# Editing a nanobody against the DOMON domain of CBG21755

The target was the DOMON domain of the *Caenorhabditis briggsae* protein CBG21755. The site comprised several β-strands and their adjoining loops.

Target sequence: EVASMSWMVKGDVLQINFEHKNLTENRWASIAFGNGPGMTNLESIIFSRDDNNVITTNTGFTPKKKKVVVDDVSYVTVRNVQLKGDLLRITVTRPLGPAGPRDFSLDQCVNWIVVPGG

Starting nanobody: QVQLQESGGGLVQPGSSLRLSCAASGFPFPPYNIHWVRQAPGKGPEWVSIIQGPVAVTNYATSVKGRFSISRDNPSKTLYLQMNSLRPEDSAVYYCARFVLDFGGDRSKRTIAYRGQGTQVTVSS

This is the structural model for those sequences.
Amino acid sequence: EVASMSWMVKGDVLQINFEHKNLTENRWASIAFGNGPGMTNLESIIFSRDDNNVITTNTGFTPKKKKVVVDDVSYVTVRNVQLKGDLLRITVTRPLGPAGPRDFSLDQCVNWIVVPGG
Amino acid sequence: QVQLQESGGGLVQPGSSLRLSCAASGFPFPPYNIHWVRQAPGKGPEWVSIIQGPVAVTNYATSVKGRFSISRDNPSKTLYLQMNSLRPEDSAVYYCARFVLDFGGDRSKRTIAYRGQGTQVTVSS
């Protein structure tokens, strides 16, 4: 399994720990969340690596597989990032309640998937 | 409209220090990642540094790591590059820049979306 995530709630904040074992240069991976059946039009947190080994985190919206619409500004905060070879370990936080341009909330049950990227 | 304006360049001797500034306007400054890029005559752009907002996570090109320090002051919408131990190979026009990420299939690509006019740094004995 190339990618995994864990999370914890602390007050009004959701902390997400994400690991990807093979995030190579100029690739991305994401965590996608949906409200309701069908898992379409997913709210996403996207992690990307450039050719200077910079890890950039974005939020966005995934209307269909491997298609990402990226928000102008991310509503998540990077707390820790470690890239060792191709192994990414990253911790981000976001509000548990509504956040970002779609007012997406995680203060209720949601389905989620890890997208190991391209 | 997004505007970035660099200043603080000049002619200095090797080993000197110089501090560049970048004044930003026309966008909410704190949440944006801002970069420094430089371009020497006859060469393509070379990435120098990034500071991610709003938590100031930084990274540097290997050629400048340990000598350059990027910082930001969000209330004044100003980005800085402190350049120490300057070398002749650091001579270039320096730009602050916002990049965009373009996701296509299995790859991502960073391209410059906005930059200023640049400020010239010349390191010469």

All structures and binding effects were predicted by computation, and none was measured. Each round edited the template, meaning the best design so far. Numbering runs sequentially along each chain rather than following an antibody scheme.

## CDR1 and CDR3

In round 1, modelling suggested that P31V+R107N hindered recognition of the target. Neither this variant nor the starting nanobody could be placed reliably, so contacts offered no explanation. The edits were dropped.

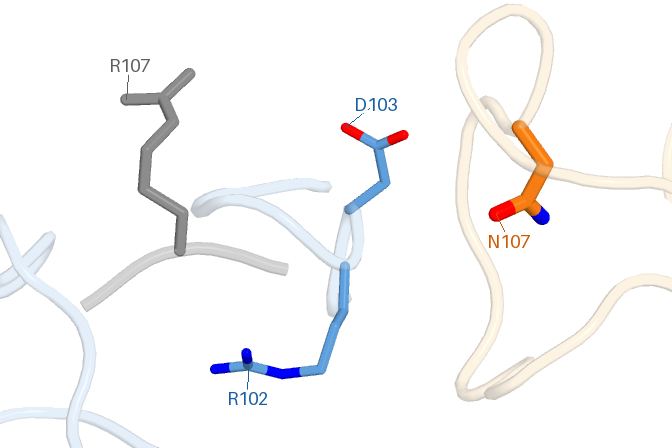
R107N near target R102 and D103, with the old binder overlaid on the new pose (old side chain gray, new orange, target blue). Here and below, any dashes link polar atoms that lie close in one sampled model; a bond that most other predictions lack is treated as absent in the text.

Round 2 tested P31A+F103L+R110L, and the predicted call was better. A credible complex emerged: binder L103 sat among target W28, I46, V68 and V70, L110 lay against target D50, and A31 grazed target V73. Leucine plausibly suited the hydrophobic cluster around W28, although no edit was tested alone. This became the template.

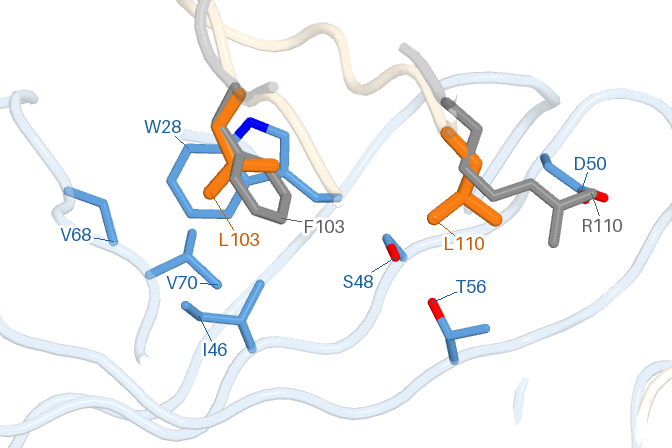
F103L+R110L with target W28, I46, D50, V68 and V70.

## CDR2 and its neighboring loops

With Q52Y+V57L in the sequence in round 3, predicted affinity was far higher. Binder Y52 kept glutamine's hydrogen bond to the target I55 backbone and added packing against V78. Binder L57 reached target R79 and N80 as well as V78. The larger side chains probably covered these strands more fully, and both were kept.

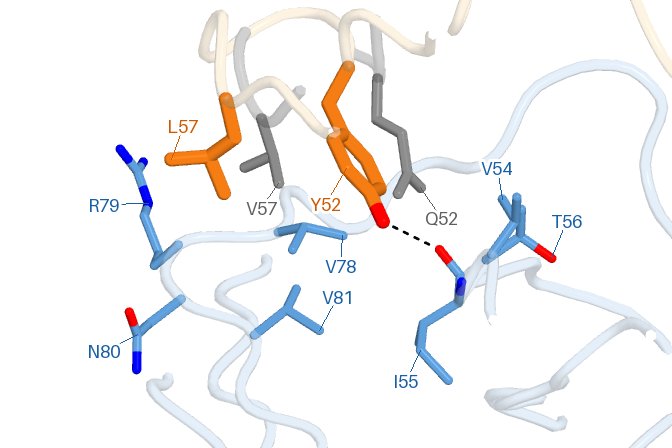
Q52Y+V57L with target I55, V78, R79 and N80.

In round 4, Y32S+Y52F amounted to a large downgrade in predicted binding. Binder Y32 had hydrogen-bonded to target D72 and rested on V73, while Y52 had bonded to the target I55 backbone. The variant had no dependable placement and was discarded. Either tyrosine's hydrogen bond, or both, may have mattered.

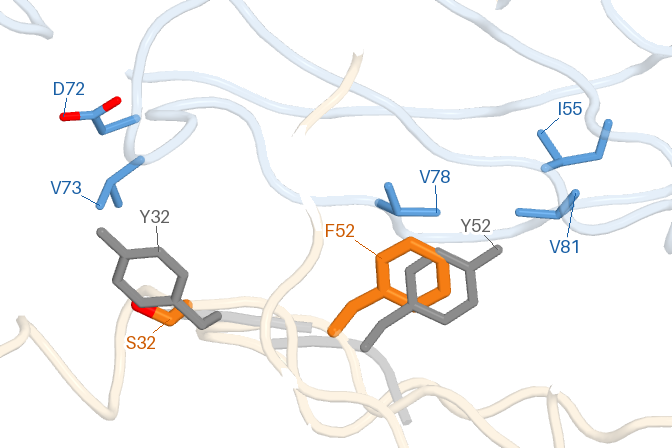
Y32S+Y52F with target I55, D72, V73 and V78.

The model indicated that Y52R+G105A, in round 5, impaired recognition. Binder R52 retained the contacts with target I55 and V78. Binder A105 lost glycine's backbone hydrogen bond to target W28, which G104 took over, and binder D106 lost its salt bridge to target R27. The added methyl may have reshaped CDR3. Neither edit was kept.

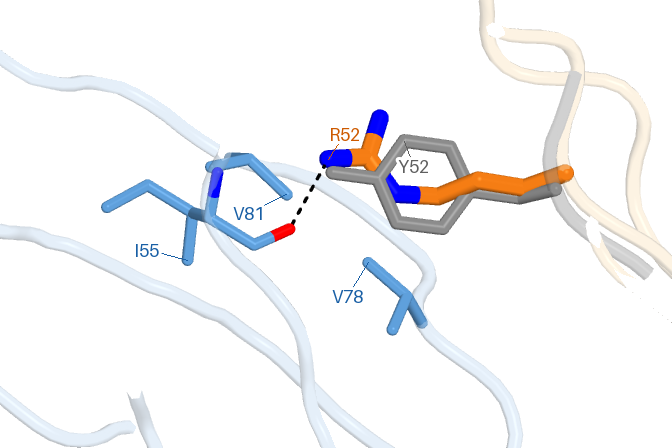
Y52R with target I55, V78 and V81.

## CDR3 along target N26 to W28

For R107F+S108W in round 6, the computed verdict was far worse. Binder R107 had lain against target R27, despite their like charges, and bonded to W28 through its backbone. Binder S108 had bonded to the target backbone at N26 and R27. The variant could not be positioned with confidence, perhaps because bulky rings crowded this close approach. The template stood.

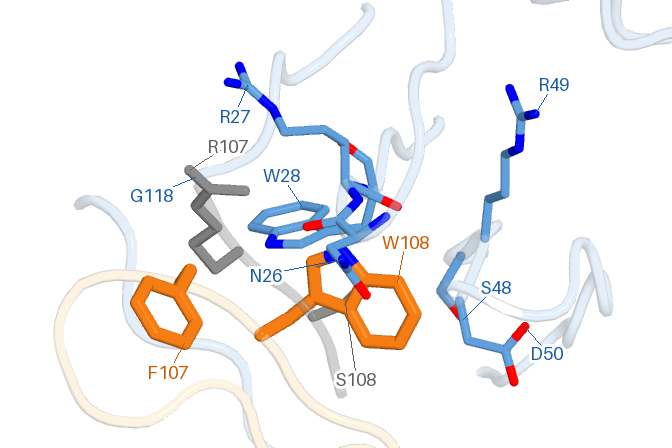
R107F+S108W with target N26, R27 and W28.

Once V100K+S108A was introduced in round 7, expected affinity rose. Binder A108 gave up serine's bond to the target R27 backbone but kept the backbone pairing with N26 and the packing on W28. Binder position 100 made no lasting contact before or after. The contacts did not explain the gain, and both edits were carried forward.

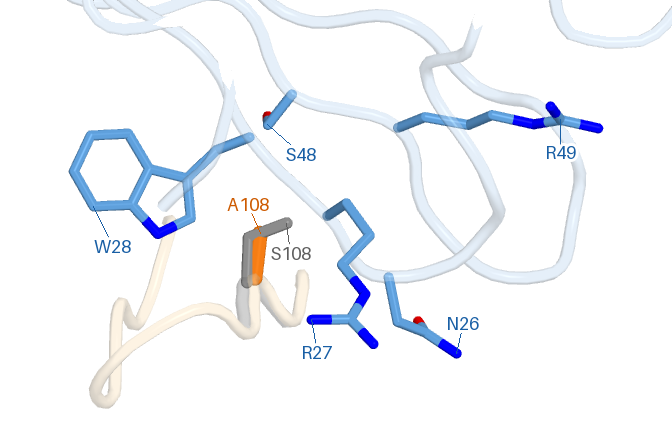
S108A with target N26, R27 and W28.

Round 8's L103I+D106E was roughly neutral for predicted binding. Binder I103 met the same hydrophobic cluster as leucine, and E106 preserved the salt bridge to target R27, as might be expected of conservative edits. Binder Y32 and R98 gained bonds to target D72 without net benefit. The template was unchanged.

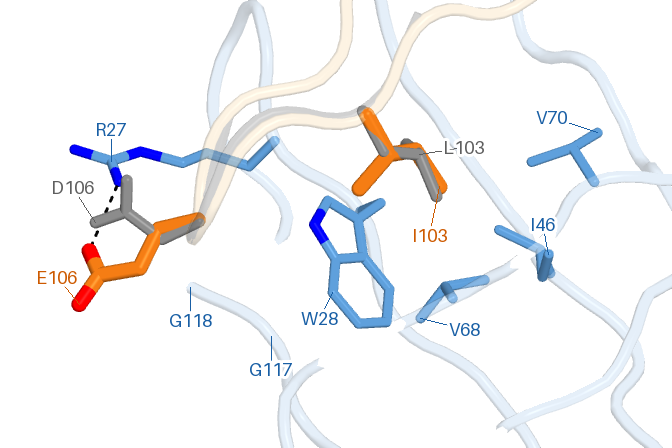
L103I+D106E with target R27, W28, I46, V68 and V70.

## The target loop from D72 to V76

In round 9, modelling suggested that F29L+P54R enhanced recognition. Binder P54 had rested on target T77, whereas R54 hydrogen-bonded to the target backbone at S74 and V76 and lay against Y75. Arginine's reach and hydrogen-bond donors probably suited this loop. Binder Y32 and R98 also engaged target D72, while packing on target R79 was lost. Binder position 29 had no steady contact, though an indirect effect remained possible. Both edits entered the template.

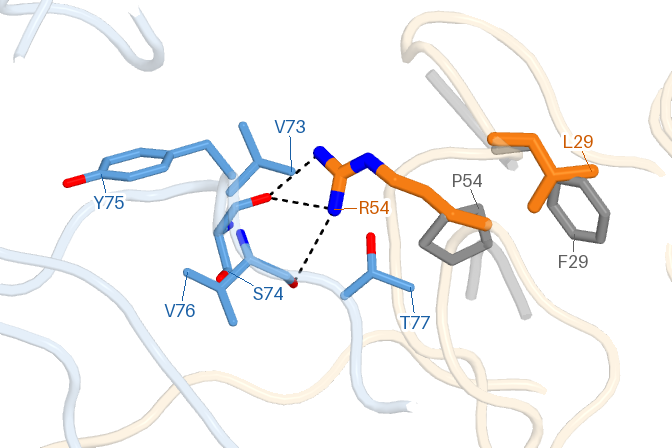
F29L+P54R with target S74, Y75, V76 and T77.

## The strands around target S48 to N58 and the flanking loops

Round 10 tested L103I+L110K, and the predicted call was no real difference. Binder I103 again matched leucine's contacts. Where binder L110 had leaned on target D50 and V54, K110 hydrogen-bonded to target S48, T56 and the V54 backbone. The cost of stripping water from lysine may have offset those bonds. The edits were not adopted.

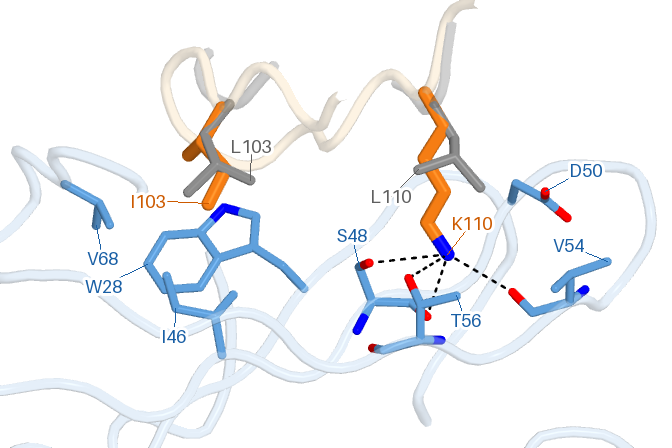
L103I+L110K with target W28, I46, S48, D50, V54 and T56.

With R98H+G105S in round 11, predicted affinity was lower. Binder H98 only brushed target D72, where the longer arginine had formed a salt bridge. Binder S105, like alanine earlier, ceded the backbone bond with target W28 to binder G104. Either change could have been responsible, and both were dropped.

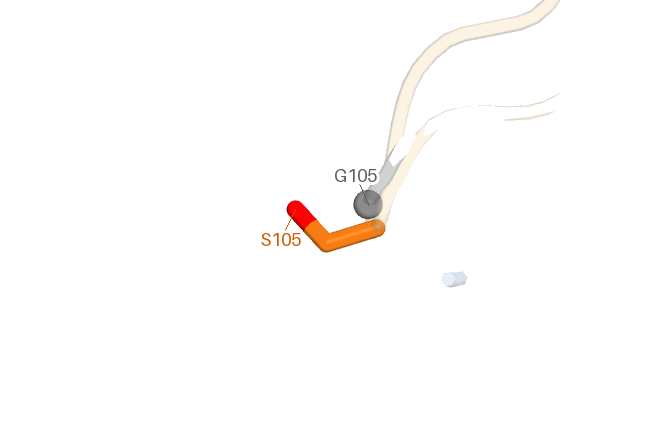
G105S, with no target residue near enough to draw.

In round 12, I50R+R98H represented a steep downgrade in modelled binding. The salt bridge to target D72 vanished again, now along with binder Y32's bond to it. Binder R50 pressed on target V54, which isoleucine had only skimmed, and binder L103 lost target I46. A long, charged side chain at position 50 may have shifted the interface. The template was retained.

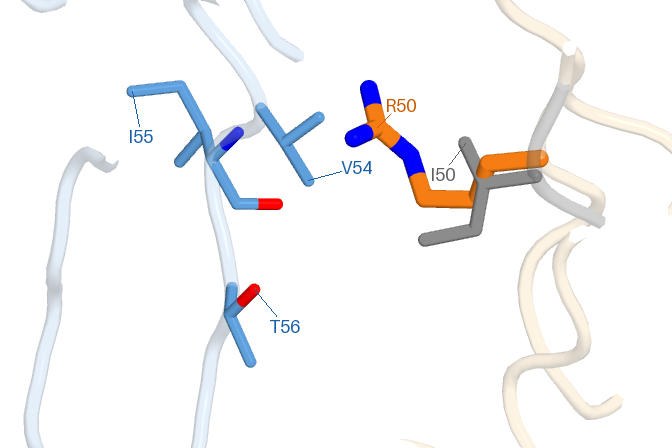
I50R with target V54, I55 and T56.

According to the model, A31W+H35L+L110R weakened recognition in round 13. Binder W31 settled on target V73, L35 lost histidine's faint touch on target V54, and R110 gained a salt bridge to target D50 and hydrogen bonds to S48, T56 and the V54 backbone. Binder R54, however, lost its bond to target V76. The added contacts left the decline without a clear cause, and the edits were set aside.

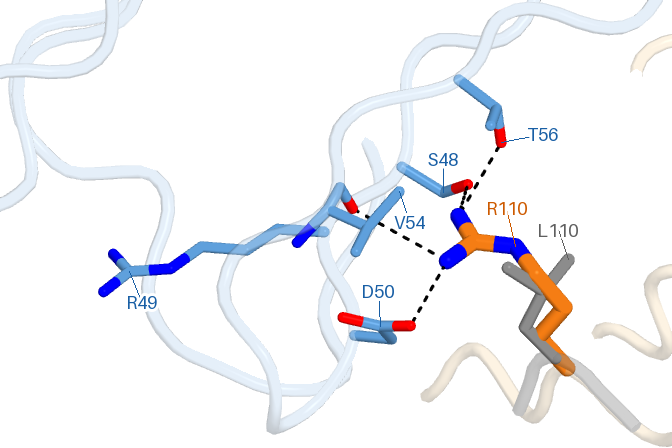
L110R with target S48, D50, V54 and T56.

For I50H+L101W in round 14, the computed verdict was far worse. Binder L101 had fitted against target S48 and N58. Tryptophan spread onto target R49, D50 and T56 and added hydrogen bonds, while binder H50 met target V54. Binder L103 lost target W28 and I46, suggesting that the added bulk pulled it partly off its cluster. Neither edit was kept.

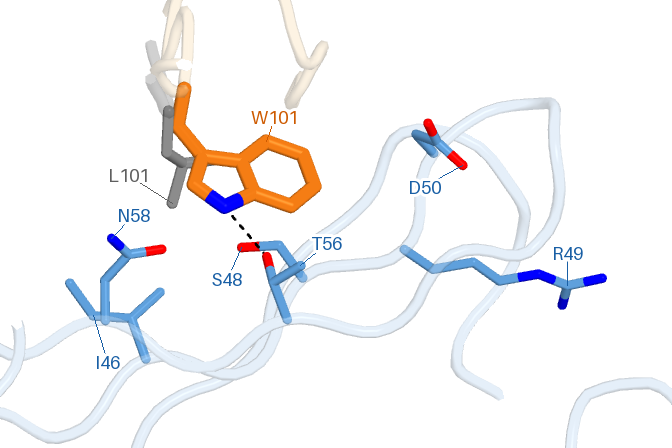
L101W with target S48, R49, D50, T56 and N58.

Once Y32W+Y52I+L101T was in place in round 15, expected affinity fell sharply. No reliable arrangement remained. The edits removed the tyrosines that had bonded to target D72 and I55 and shortened the side chain facing target S48 and N58. Their effects could not be separated, and the template stood.

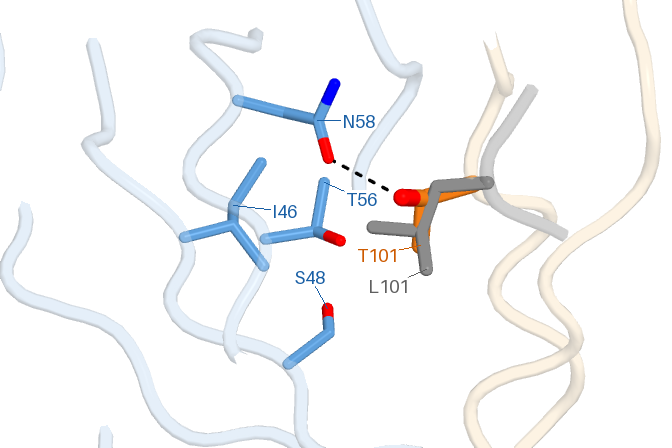
L101T with target I46, S48, T56 and N58.

## The tip of CDR2

Round 16's R54Y+A56G was a downgrade in predicted binding. Binder Y54 kept the bond to the target S74 backbone but traded the V76 bond and Y75 contact for packing on V76 and T77. Binder Y32 also lost its bond to target D72. Binder position 56 formed no persistent contact, though glycine may have loosened the loop. The edits were dropped.

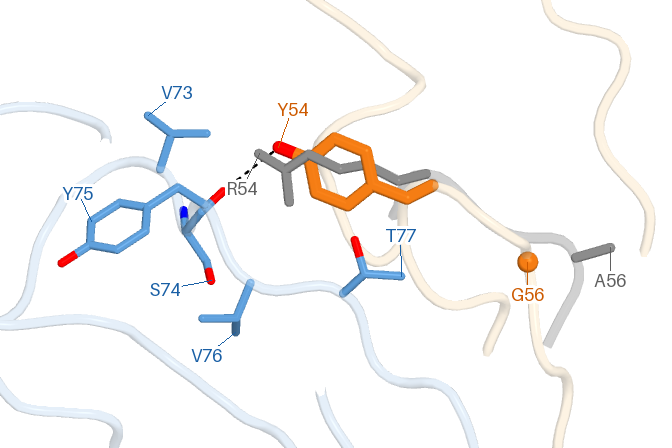
R54Y+A56G with target S74, Y75, V76 and T77.

## The whole interface

The best design was the template from round 9, carrying F29L+P31A+Q52Y+P54R+V57L+V100K+F103L+S108A+R110L. It was predicted to bind far better than the starting nanobody, through a confidently modelled interface.

Final sequence: QVQLQESGGGLVQPGSSLRLSCAASGFPLPAYNIHWVRQAPGKGPEWVSIIYGRVALTNYATSVKGRFSISRDNPSKTLYLQMNSLRPEDSAVYYCARFKLDLGGDRAKLTIAYRGQGTQVTVSS

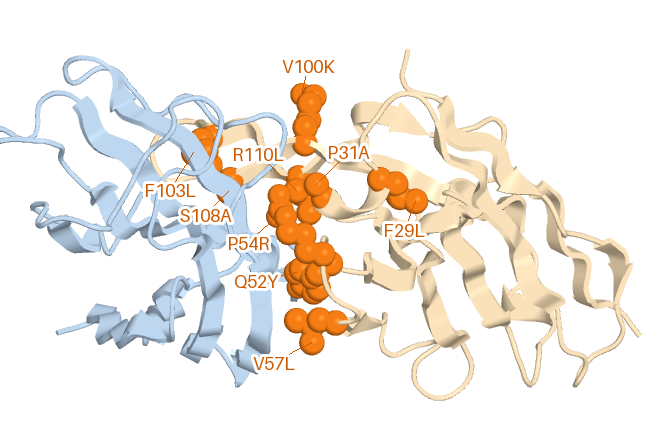
The final complex, with the target pale blue, the binder pale orange and side chains differing from the start as orange spheres.

In CDR3, the predictions favored leucine or isoleucine at binder position 103 for the target's W28, I46, V68 and V70 cluster, and leucines at 101 and 110, with lysine tolerated at 110. Small binder residues, G105 and A108, accompanied backbone bonding to target W28 and N26. An acidic side chain at binder position 106 faced target R27, and binder R98 faced target D72.

In the other loops, they favored binder Y32 for target D72, Y52 for the target I55 backbone, R54 for the target backbone at S74 and V76, and L57 for target V78.

They disfavored variants that enlarged binder positions 50, 101, 105 or 108, or replaced binder Y32, Y52, R54 or R98. Because edits always came in combination, these preferences remain inferences. Extra contacts alone did not ensure better predicted binding, particularly when established ones were lost elsewhere.